Minibinder mutants against an HNH endonuclease from Actinomycetota

Target sequence: MRRYVERVTKQRLHQPVFRSSVLRAYGRRCAVCAIAHGSLLDAAHIVPDSHELGEASVRNGLSLCKLHHAAFDSGIMGVRPDLTVQIRRDILEEVDGPMLRHGLQARHAQSLMVVPSRRAERPDTSLLSVAYERFTSRQAMA

Starting binder sequence: SKISAKEFLDALKELDRLFAEAAENGEDFAEAFLRNPDTARRAFRLFFLSGSDDDDDDDYDDEEDLEAFAQWMEELSS

In silico complex, binder last:
Amino acid sequence: MRRYVERVTKQRLHQPVFRSSVLRAYGRRCAVCAIAHGSLLDAAHIVPDSHELGEASVRNGLSLCKLHHAAFDSGIMGVRPDLTVQIRRDILEEVDGPMLRHGLQARHAQSLMVVPSRRAERPDTSLLSVAYERFTSRQAMA
Amino acid sequence: SKISAKEFLDALKELDRLFAEAAENGEDFAEAFLRNPDTARRAFRLFFLSGSDDDDDDDYDDEEDLEAFAQWMEELSS
């Protein structure tokens, strides 16, 4: 009983510990743009906490700045299981200024700039697959 | 998601308008951003207040946060 409970709780983090663990794993930088300003970073869930596979673990986390977190949650940006960033097609076709161009369009088809140096803390490939299928589904419906 | 793709794009277009104004006036973006506090706060709130499930009721219109936000946008756009 005690060993089982301790083993389970080691793998699952509540929100404040989840945030600190994810940001630490990514060196307190955005995975997509490498910005290192802590007040502008979020620990995003790859698979939402409300999902049956969603866990508050570092391997279900991405360190994202406010821009890329919003893009990820809104379905504008996805991350493939091979850690390649994908931008939704209609966003790639927009013509506008430097925030759109450098913040989103330039990241399309590029690998994440920052991933945890510890392999055990890198995104779980299966969770990325689940999230990416949701991204491609939402893109098709757009 | 708490922010729609349309709301996201509208916020980016507003920020890109500020980049264009800064270039016309021969000033950097941070100067233009801080000179337009209503626009700056509106864009800031769209990203900070709608971008997290875990947003608390804390006020995010602190001038220190706005300066950090302006610096971040300059880094991102270069």
């Amino acid at each position: 009983m005690r060993r089982y409970v301790e083993r389970v709780t080691k793998q699952r983090l509540h929100q404040p510990v989840f945030r600190s663990s994810v940001l630490r794993a990514y060196g307190r930088r955005c995975a997509v743009c490498a910005i290192a300003h802590g007040s502008l970073l979020d620990a995003a869930h790859i698979v939402p906490d409300s999902h049956e596979l969603g866990e508050a673990s570092v391997r279900n986390g991405l360190s994202l700045c406010k821009l890329h977190h919003a893009a990820f949650d809104s379905g504008i940006m996805g991350v493939r299981p091979d850690l390649t960033v994908q931008i939704r097609r209609d966003i790639l076709e927009e013509v506008d200024g430097p925030m759109l161009r450098h913040g989103l369009q330039a990241r399309h088809a590029q690998s994440l700039m920052v991933v945890p140096s510890r392999r055990a803390e890198r995104p779980d490939t299966s969770l990325l697959s689940v999230a990416y299928e949701r991204f491609t589904s939402r893109q098709a419906m757009a | 998601s708490k922010i729609s793709a349309k709301e996201f794009l509208d916020a980016l277009k507003e920020l890109d308008r500020l980049f264009a104004e800064a270039a016309e006036n021969g000033e950097d973006f941070a100067e233009a951003f801080l000179r337009n506090p209503d626009t700056a706060r509106r864009a800031f709130r769209l990203f900070f207040l709608s971008g997290s499930d875990d947003d608390d009721d804390d006020d995010y219109d602190d001038e220190e946060d706005l300066e950090a936000f302006a610096q971040w946008m300059e880094e991102l756009s270069s």

Every structure and outcome here is a model's prediction about the interface, and none is a laboratory measurement.

1. Valine in place of Leu9, in the binder's first helix, leaves predicted binding about where it was. The leucine rests against target Ile91, whereas the shorter valine meets target Glu94, and binder Leu12 picks up the target's Leu67 and Leu104. The exchanges appear to balance, and the starting design remains the running best.

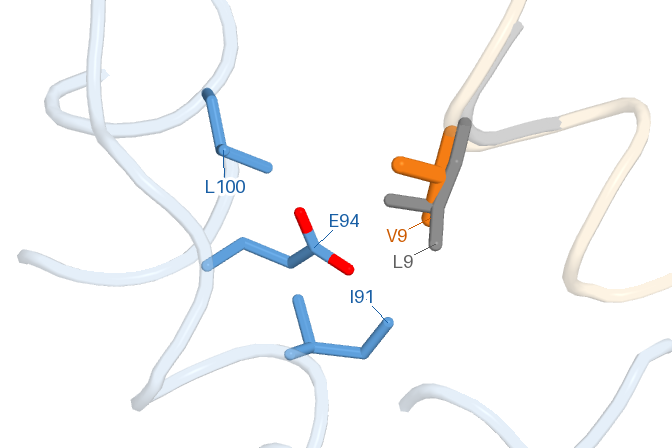
Valine in place of Leu9 near target Ile91, Glu94 and Leu100, with the old side chain gray, the new one orange and target residues blue. Each close-up shows one of several predicted models, with close polar atoms joined by dashes; a bond that most other predictions lack is treated as absent in the text.

2. With leucine in place of Phe8 in the first helix and glutamine in place of Ser52 in a loop, the binder is more likely to bind, by the model. Leu8 keeps the ring's contacts with target Ala70, Ala71 and Ile76 but gives up Leu67 and Leu104, which binder Leu12 now reaches. Binder Phe47 also gains target Lys66. Neither residue at position 52 holds a steady contact. A smaller residue at 8 may let the helix settle better, though the two mutations are not tested apart. Both go into the running best.

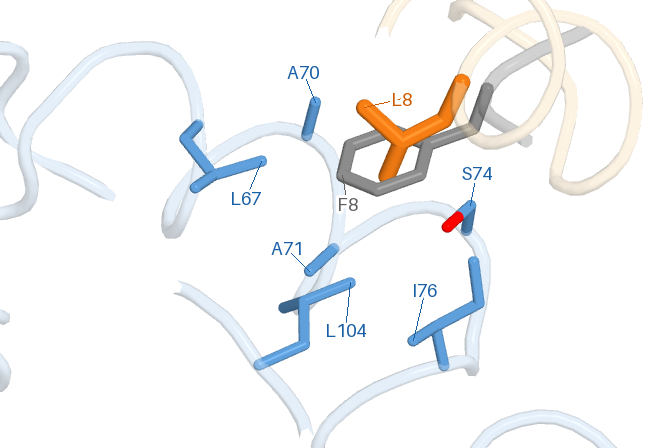
Leucine in place of Phe8, with target Leu67, Ala70, Ala71, Ile76 and Leu104.

3. Leucine in place of Asp16, further along the first helix, makes predicted binding far weaker. The aspartate sits close to the like charge of target Asp96, but it also hydrogen-bonds to the backbone of the target's Gly97, Met99 and Leu100, where a loop turns into a helix. A carboxylate suits the exposed amides at the start of a helix, and leucine cannot bond to them. The model no longer places the binder reliably, suggesting that those bonds far outweigh any repulsion. Asp16 stays.

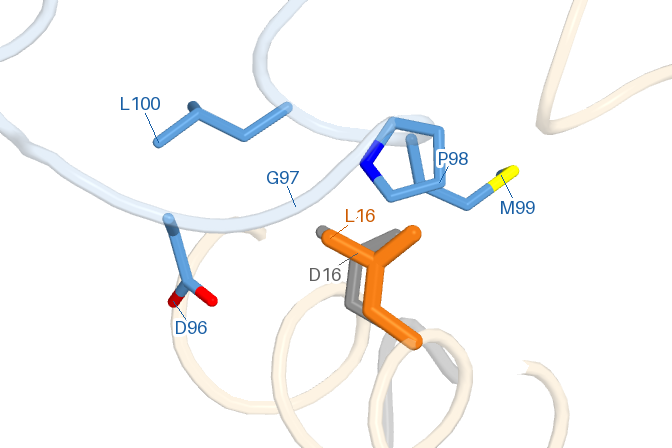
Leucine in place of Asp16, laid onto the earlier design's pose beside target Asp96 through Leu100.

4. Tryptophan in place of Leu8 leaves the binder much less likely to bind, by the model. Leucine fits against target Ala70, Ala71 and Ile76, while the mutant has no dependable binding arrangement from which to read contacts. Since phenylalanine was accommodated here, the larger double ring probably exceeds the available room. The running best keeps its leucine.

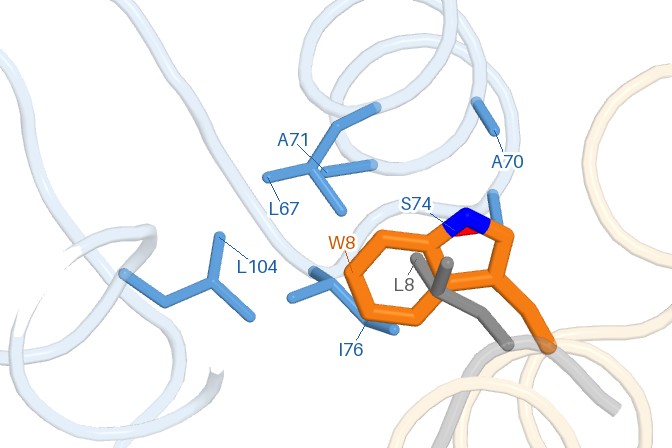
Tryptophan in place of Leu8, with target Leu67, Ala70, Ala71, Ile76 and Leu104.

5. Serine in place of Gln71, in the fourth helix, makes no real difference to predicted binding. Glutamine lies against target His37, which the short serine only grazes, and binder Lys13 loses its contact with target Asp96. Neither contact seems to contribute much, and the mutation is not kept.

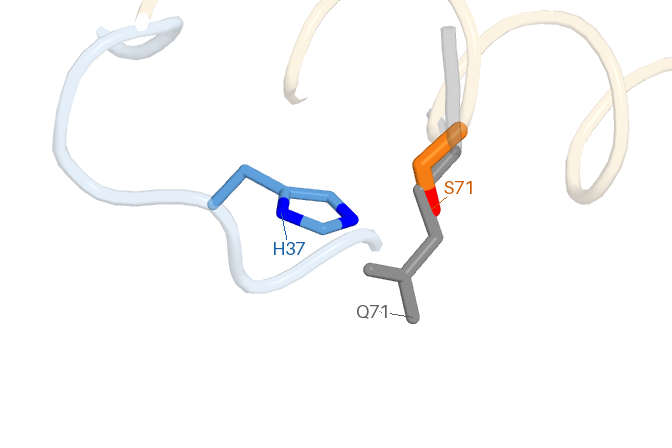
Serine in place of Gln71, beside target His37.

6. Given glutamate in place of Phe48, in the third helix, the binder is about as likely to bind as before, by the model. The ring lies against target Leu40 and Lys66, whereas the glutamate finds no lasting partner, even in that oppositely charged lysine. Apparently a visible hydrophobic contact can be dispensable. With nothing gained, Phe48 stays.

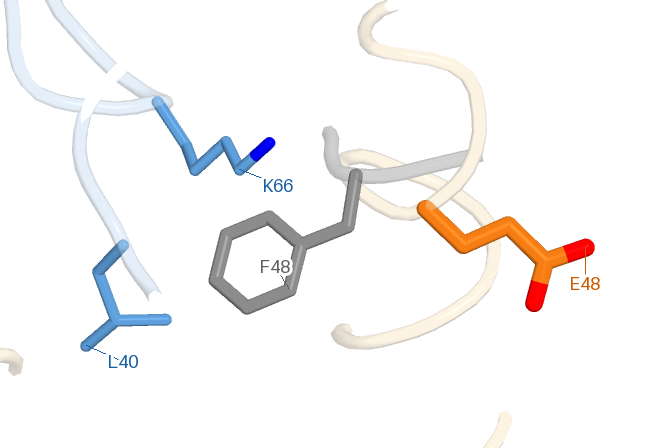
Glutamate in place of Phe48, with target Leu40 and Lys66.

7. Glutamate in place of Ser4, in the loop before the first helix, leaves predicted binding essentially unchanged. Either side chain just brushes target Ser74, so the added charge presumably faces mostly water. The running best is unaltered.

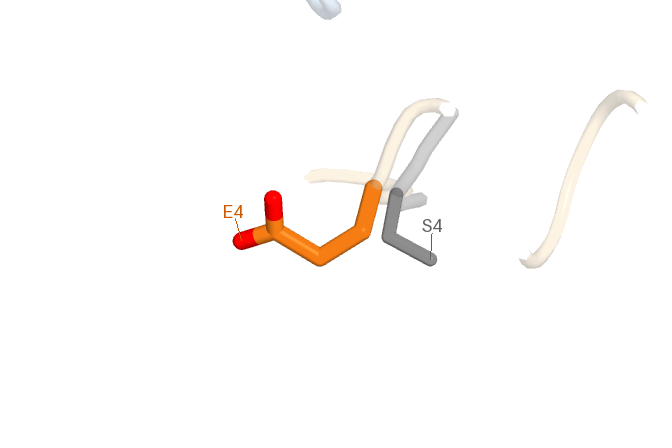
Glutamate in place of Ser4, with no target residue close enough to be drawn.

8. Alanine in place of Ser77, at the end of the fourth helix, strengthens predicted binding. Both residues sit against target Pro98, so no new partner accounts for the gain. Alanine favors a helix more than serine does, and its methyl group is a better match for the nonpolar proline ring; either could help. This mutant becomes the running best.

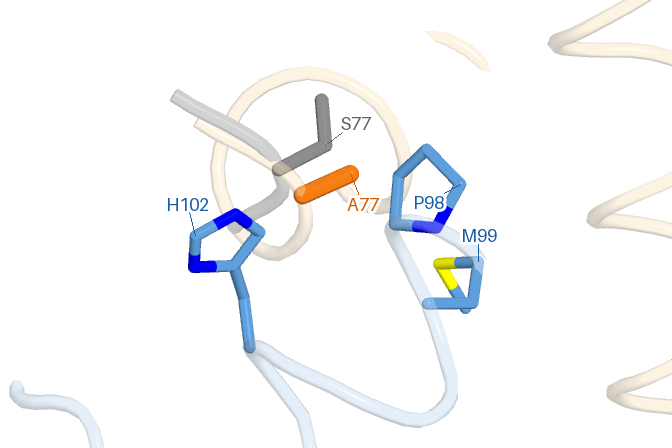
Alanine in place of Ser77, with target Pro98, Met99 and His102.

9. Arginine in place of Glu75 in the fourth helix, together with glutamine in place of the terminal Ser78, has little effect on predicted binding. Glu75 contacts target Ile35 and hydrogen-bonds to target His37; arginine loses the bond and only skims Ile35. Position 78 stays at the fringe of target His102. Unless the mutations offset each other, that hydrogen bond is worth little. Neither is carried forward.

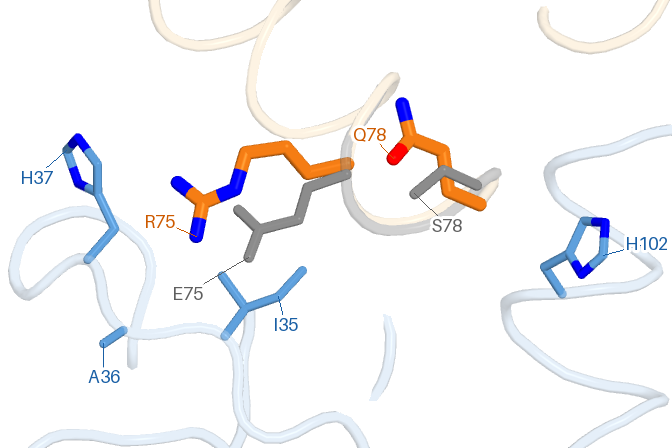
Arginine in place of Glu75 and glutamine in place of Ser78, with target Ile35, Ala36, His37 and His102.

10. Leucine in place of Met73, in the fourth helix, makes the binder more likely to bind, by the model. Old and new side chains both lean on target Met99, and binder Ser1 gains a contact with target His69, far from the mutation. Leucine is similarly hydrophobic but less flexible than methionine, so it may give up less freedom on meeting Met99, although the contacts alone do not show this. Leu73 joins the running best.

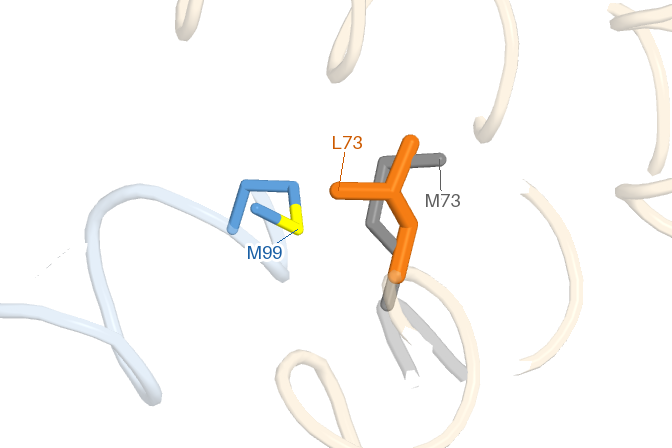
Leucine in place of Met73, against target Met99.

11. With alanine in place of Leu8, predicted binding is much weaker. The methyl group no longer reaches target Ala70 or Ala71 and makes only glancing contact with target Ser74 and Ile76. Binder Ser1 loses target His69, and new contacts from binder Trp72 and Glu75 to target His37 do not compensate. Taken with the tryptophan mutant, this suggests a hydrophobic site that needs filling but has limited room. Leu8 is retained.

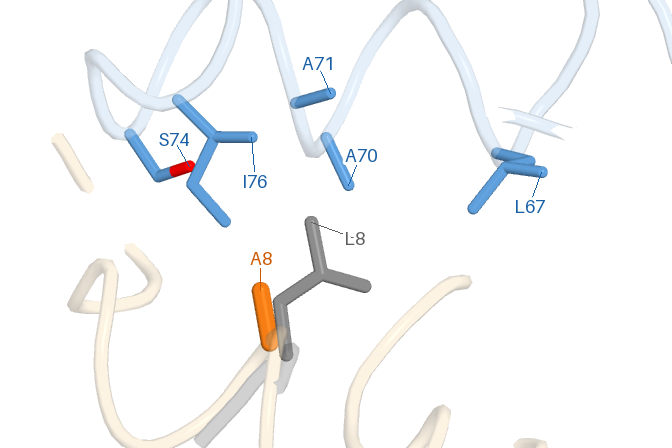
Alanine in place of Leu8, with target Leu67, Ala70, Ala71, Ser74 and Ile76.

12. Aspartate in place of Phe19 in the first helix, combined with methionine in place of Leu76 in the fourth, makes the binder far less likely to bind, by the model. Phe19 covers target Pro98 and Met99, while aspartate hardly reaches the proline. Met76 keeps the leucine's contacts with target Ile35, Leu67 and Met99 and adds Cys33. Elsewhere, binder Asp16 loses its hydrogen bond to target Gly97, and binder Ser1 leaves target His69 and Asp73. Trading a ring for a charge beside a nonpolar patch is the likelier cause, but the pair cannot be separated, and both are dropped.

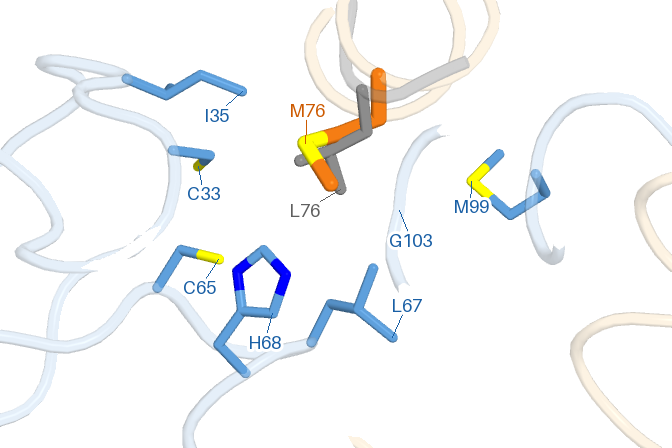
Methionine in place of Leu76, with target Cys33, Ile35, Leu67 and Met99 among the surrounding residues.

13. Leucine in place of Ala5, early in the first helix, weakens predicted binding sharply. Alanine touches target Ile76; leucine keeps that contact and extends to target Arg88 and Ile91, while binder Ser1 loses target His69. More contact need not mean a better fit, and the extra bulk may prop this end of the helix out of position. The running best keeps Ala5.

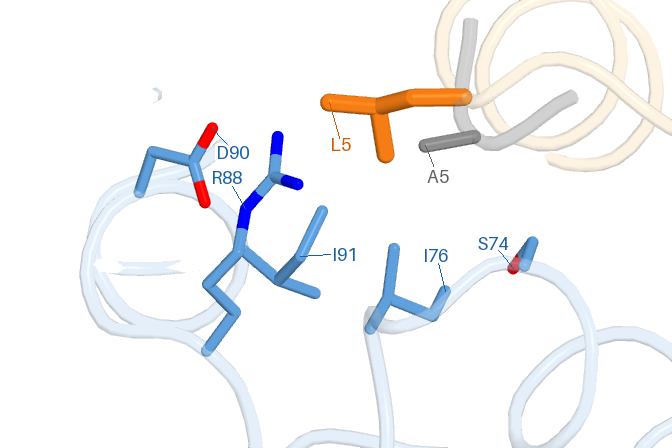
Leucine in place of Ala5, with target Ile76, Arg88 and Ile91 among its neighbors.

14. Threonine in place of Ser78 leaves the binder neither more nor less likely to bind, by the model. Both small polar residues make only marginal contact with target His102, and binder Glu75 slips off target Ile35 at no evident cost. As with glutamine earlier, the last residue of the chain seems to matter little. Serine remains.

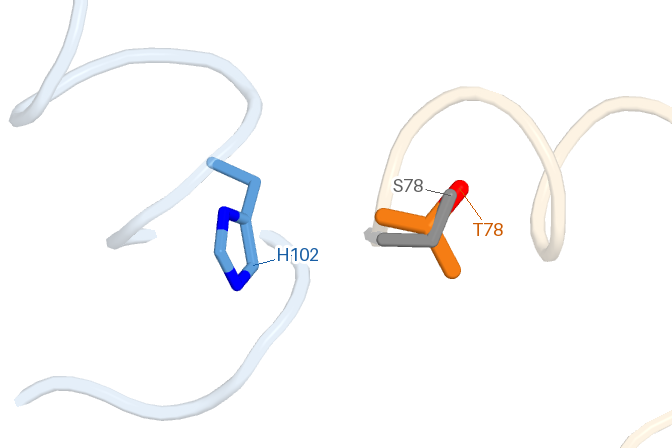
Threonine in place of Ser78, near target His102.

15. Predicted binding grows stronger with tyrosine in place of Leu15, in the first helix. Either residue contacts target Met99, but the surroundings rearrange. Binder Leu12 shifts from target Met99 to Leu100, binder Phe29 reaches Met99, and binder Ala68 meets target Leu40. Binder Phe47 loses target Leu67 and binder Ser1 loses target His69, so that Ser1 contact is evidently not required. Aromatic rings pair well with methionine's polarizable sulfur, and a better enclosure of Met99 may explain the gain. This is the new running best.

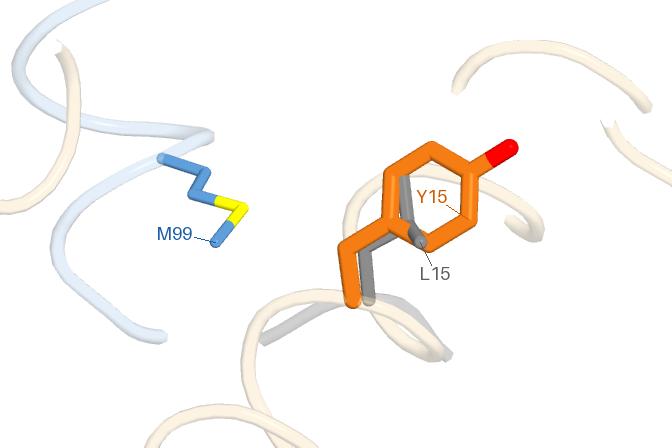
Tyrosine in place of Leu15, against target Met99.

16. Isoleucine in place of Leu12, in the first helix, gives much the same predicted binding. It preserves the contacts with target Leu67, Leu100 and Leu104 and adds Met99. This hydrophobic patch seems to accept either branching pattern in a side chain of this size, and Leu12 stays.

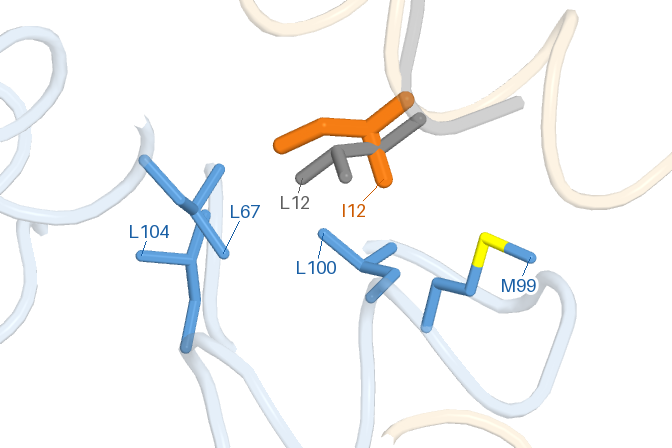
Isoleucine in place of Leu12, with target Leu67, Met99, Leu100 and Leu104.

17. With valine in place of Ile3, in the opening loop, the model finds binding about equally likely. Isoleucine rests on target Ala70, whereas valine leaves it and just grazes target Ser74. Binder Trp72 also loses target Cys33. These contacts appear inexpensive to lose, and the mutant is set aside.

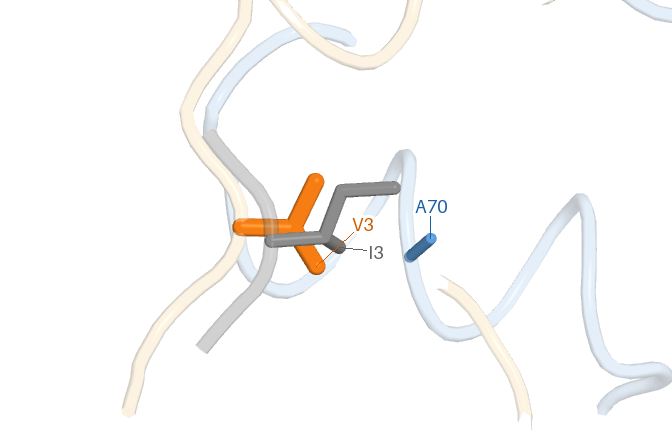
Valine in place of Ile3, near target Ala70.

18. Proline in place of Asp56, in the binder's acidic loop, does not appreciably move predicted binding. Neither residue stays in contact with the target, although the backbone of binder Phe47 gains a hydrogen bond to target Lys66. Stiffening the loop here and removing a charge brings no evident advantage, so Asp56 is kept.

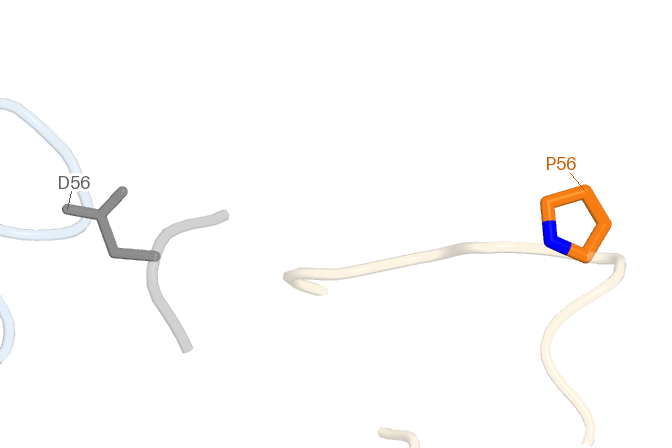
Proline in place of Asp56, with the old binder laid onto the new pose and no target residue close enough to be drawn.

19. Glutamate in place of Leu76 makes the binder much less likely to bind, by the model. In the running best, this leucine nestles against target Met99, His102 and Gly103, and its backbone hydrogen-bonds to His102. With glutamate, the model cannot settle on a trustworthy complex. Burying a carboxylate beside Met99 would mean stripping its water with little in return, which probably explains the loss. Leu76 stays.

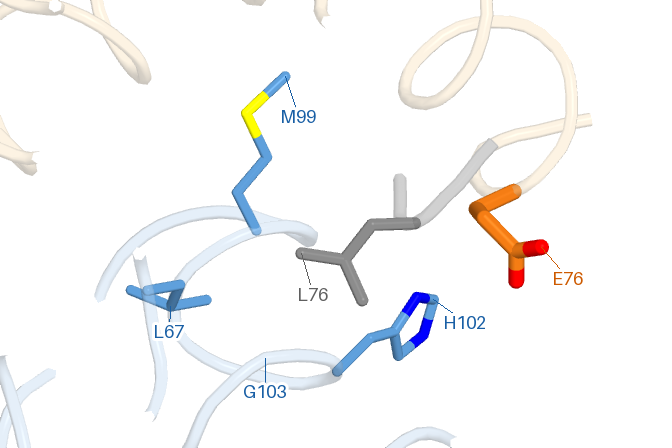
Glutamate in place of Leu76, laid onto the earlier design's pose with target Leu67, Met99, His102 and Gly103.

The best design overall is mutant 15, which carries Leu8, Tyr15, Gln52, Leu73 and Ala77. Its predicted binding is far stronger than that of the starting design, and the model is confident of its interface.

Final binder sequence: SKISAKELLDALKEYDRLFAEAAENGEDFAEAFLRNPDTARRAFRLFFLSGQDDDDDDDYDDEEDLEAFAQWLEELAS

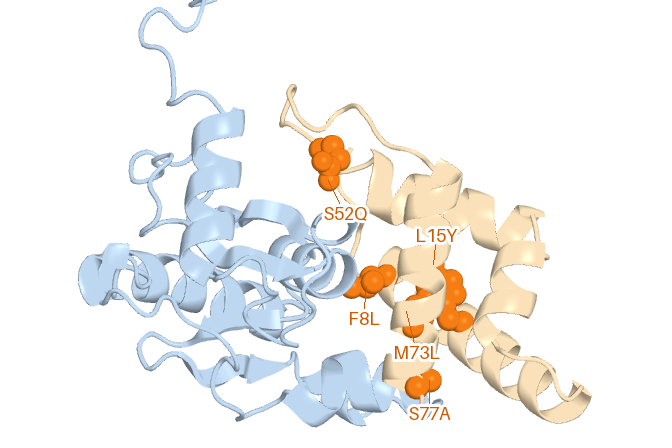
The whole final complex, with the target pale blue, the binder pale orange and the side chains that differ from the start as orange spheres.

The predictions favor a binder that encloses the target's Pro98 and Met99 in nonpolar side chains, supplied mainly by its first and fourth helices. That means an aromatic residue at binder position 15, leucine at 73 and 76, alanine at 77, and probably the ring of Phe19, which was only changed as part of a pair. They also favor aspartate at 16, bonded to the backbone of target Gly97, Met99 and Leu100 despite the nearby charge of target Asp96.

Along the rest of the binder's first helix, size matters. The model prefers a small residue at 5 against target Ile76, a medium hydrophobe such as leucine at 8 against target Ala70, Ala71 and Ile76, and leucine or isoleucine at 12 against target Leu67, Leu100 and Leu104. Binder Trp72 spans the target's Cys33, Ile35, Leu40, Cys65 and Leu67, but no mutant tests its contribution.

The substitutions tried at binder positions 3, 4, 9, 48, 56, 71, 75 and 78 make little predicted difference. What the predictions disfavor is extra bulk at 5, a very large or very small residue at 8, a hydrophobe in place of Asp16, and a negative charge at 76 or, less certainly, at 19, where it would face the nonpolar surface around the target's Met99.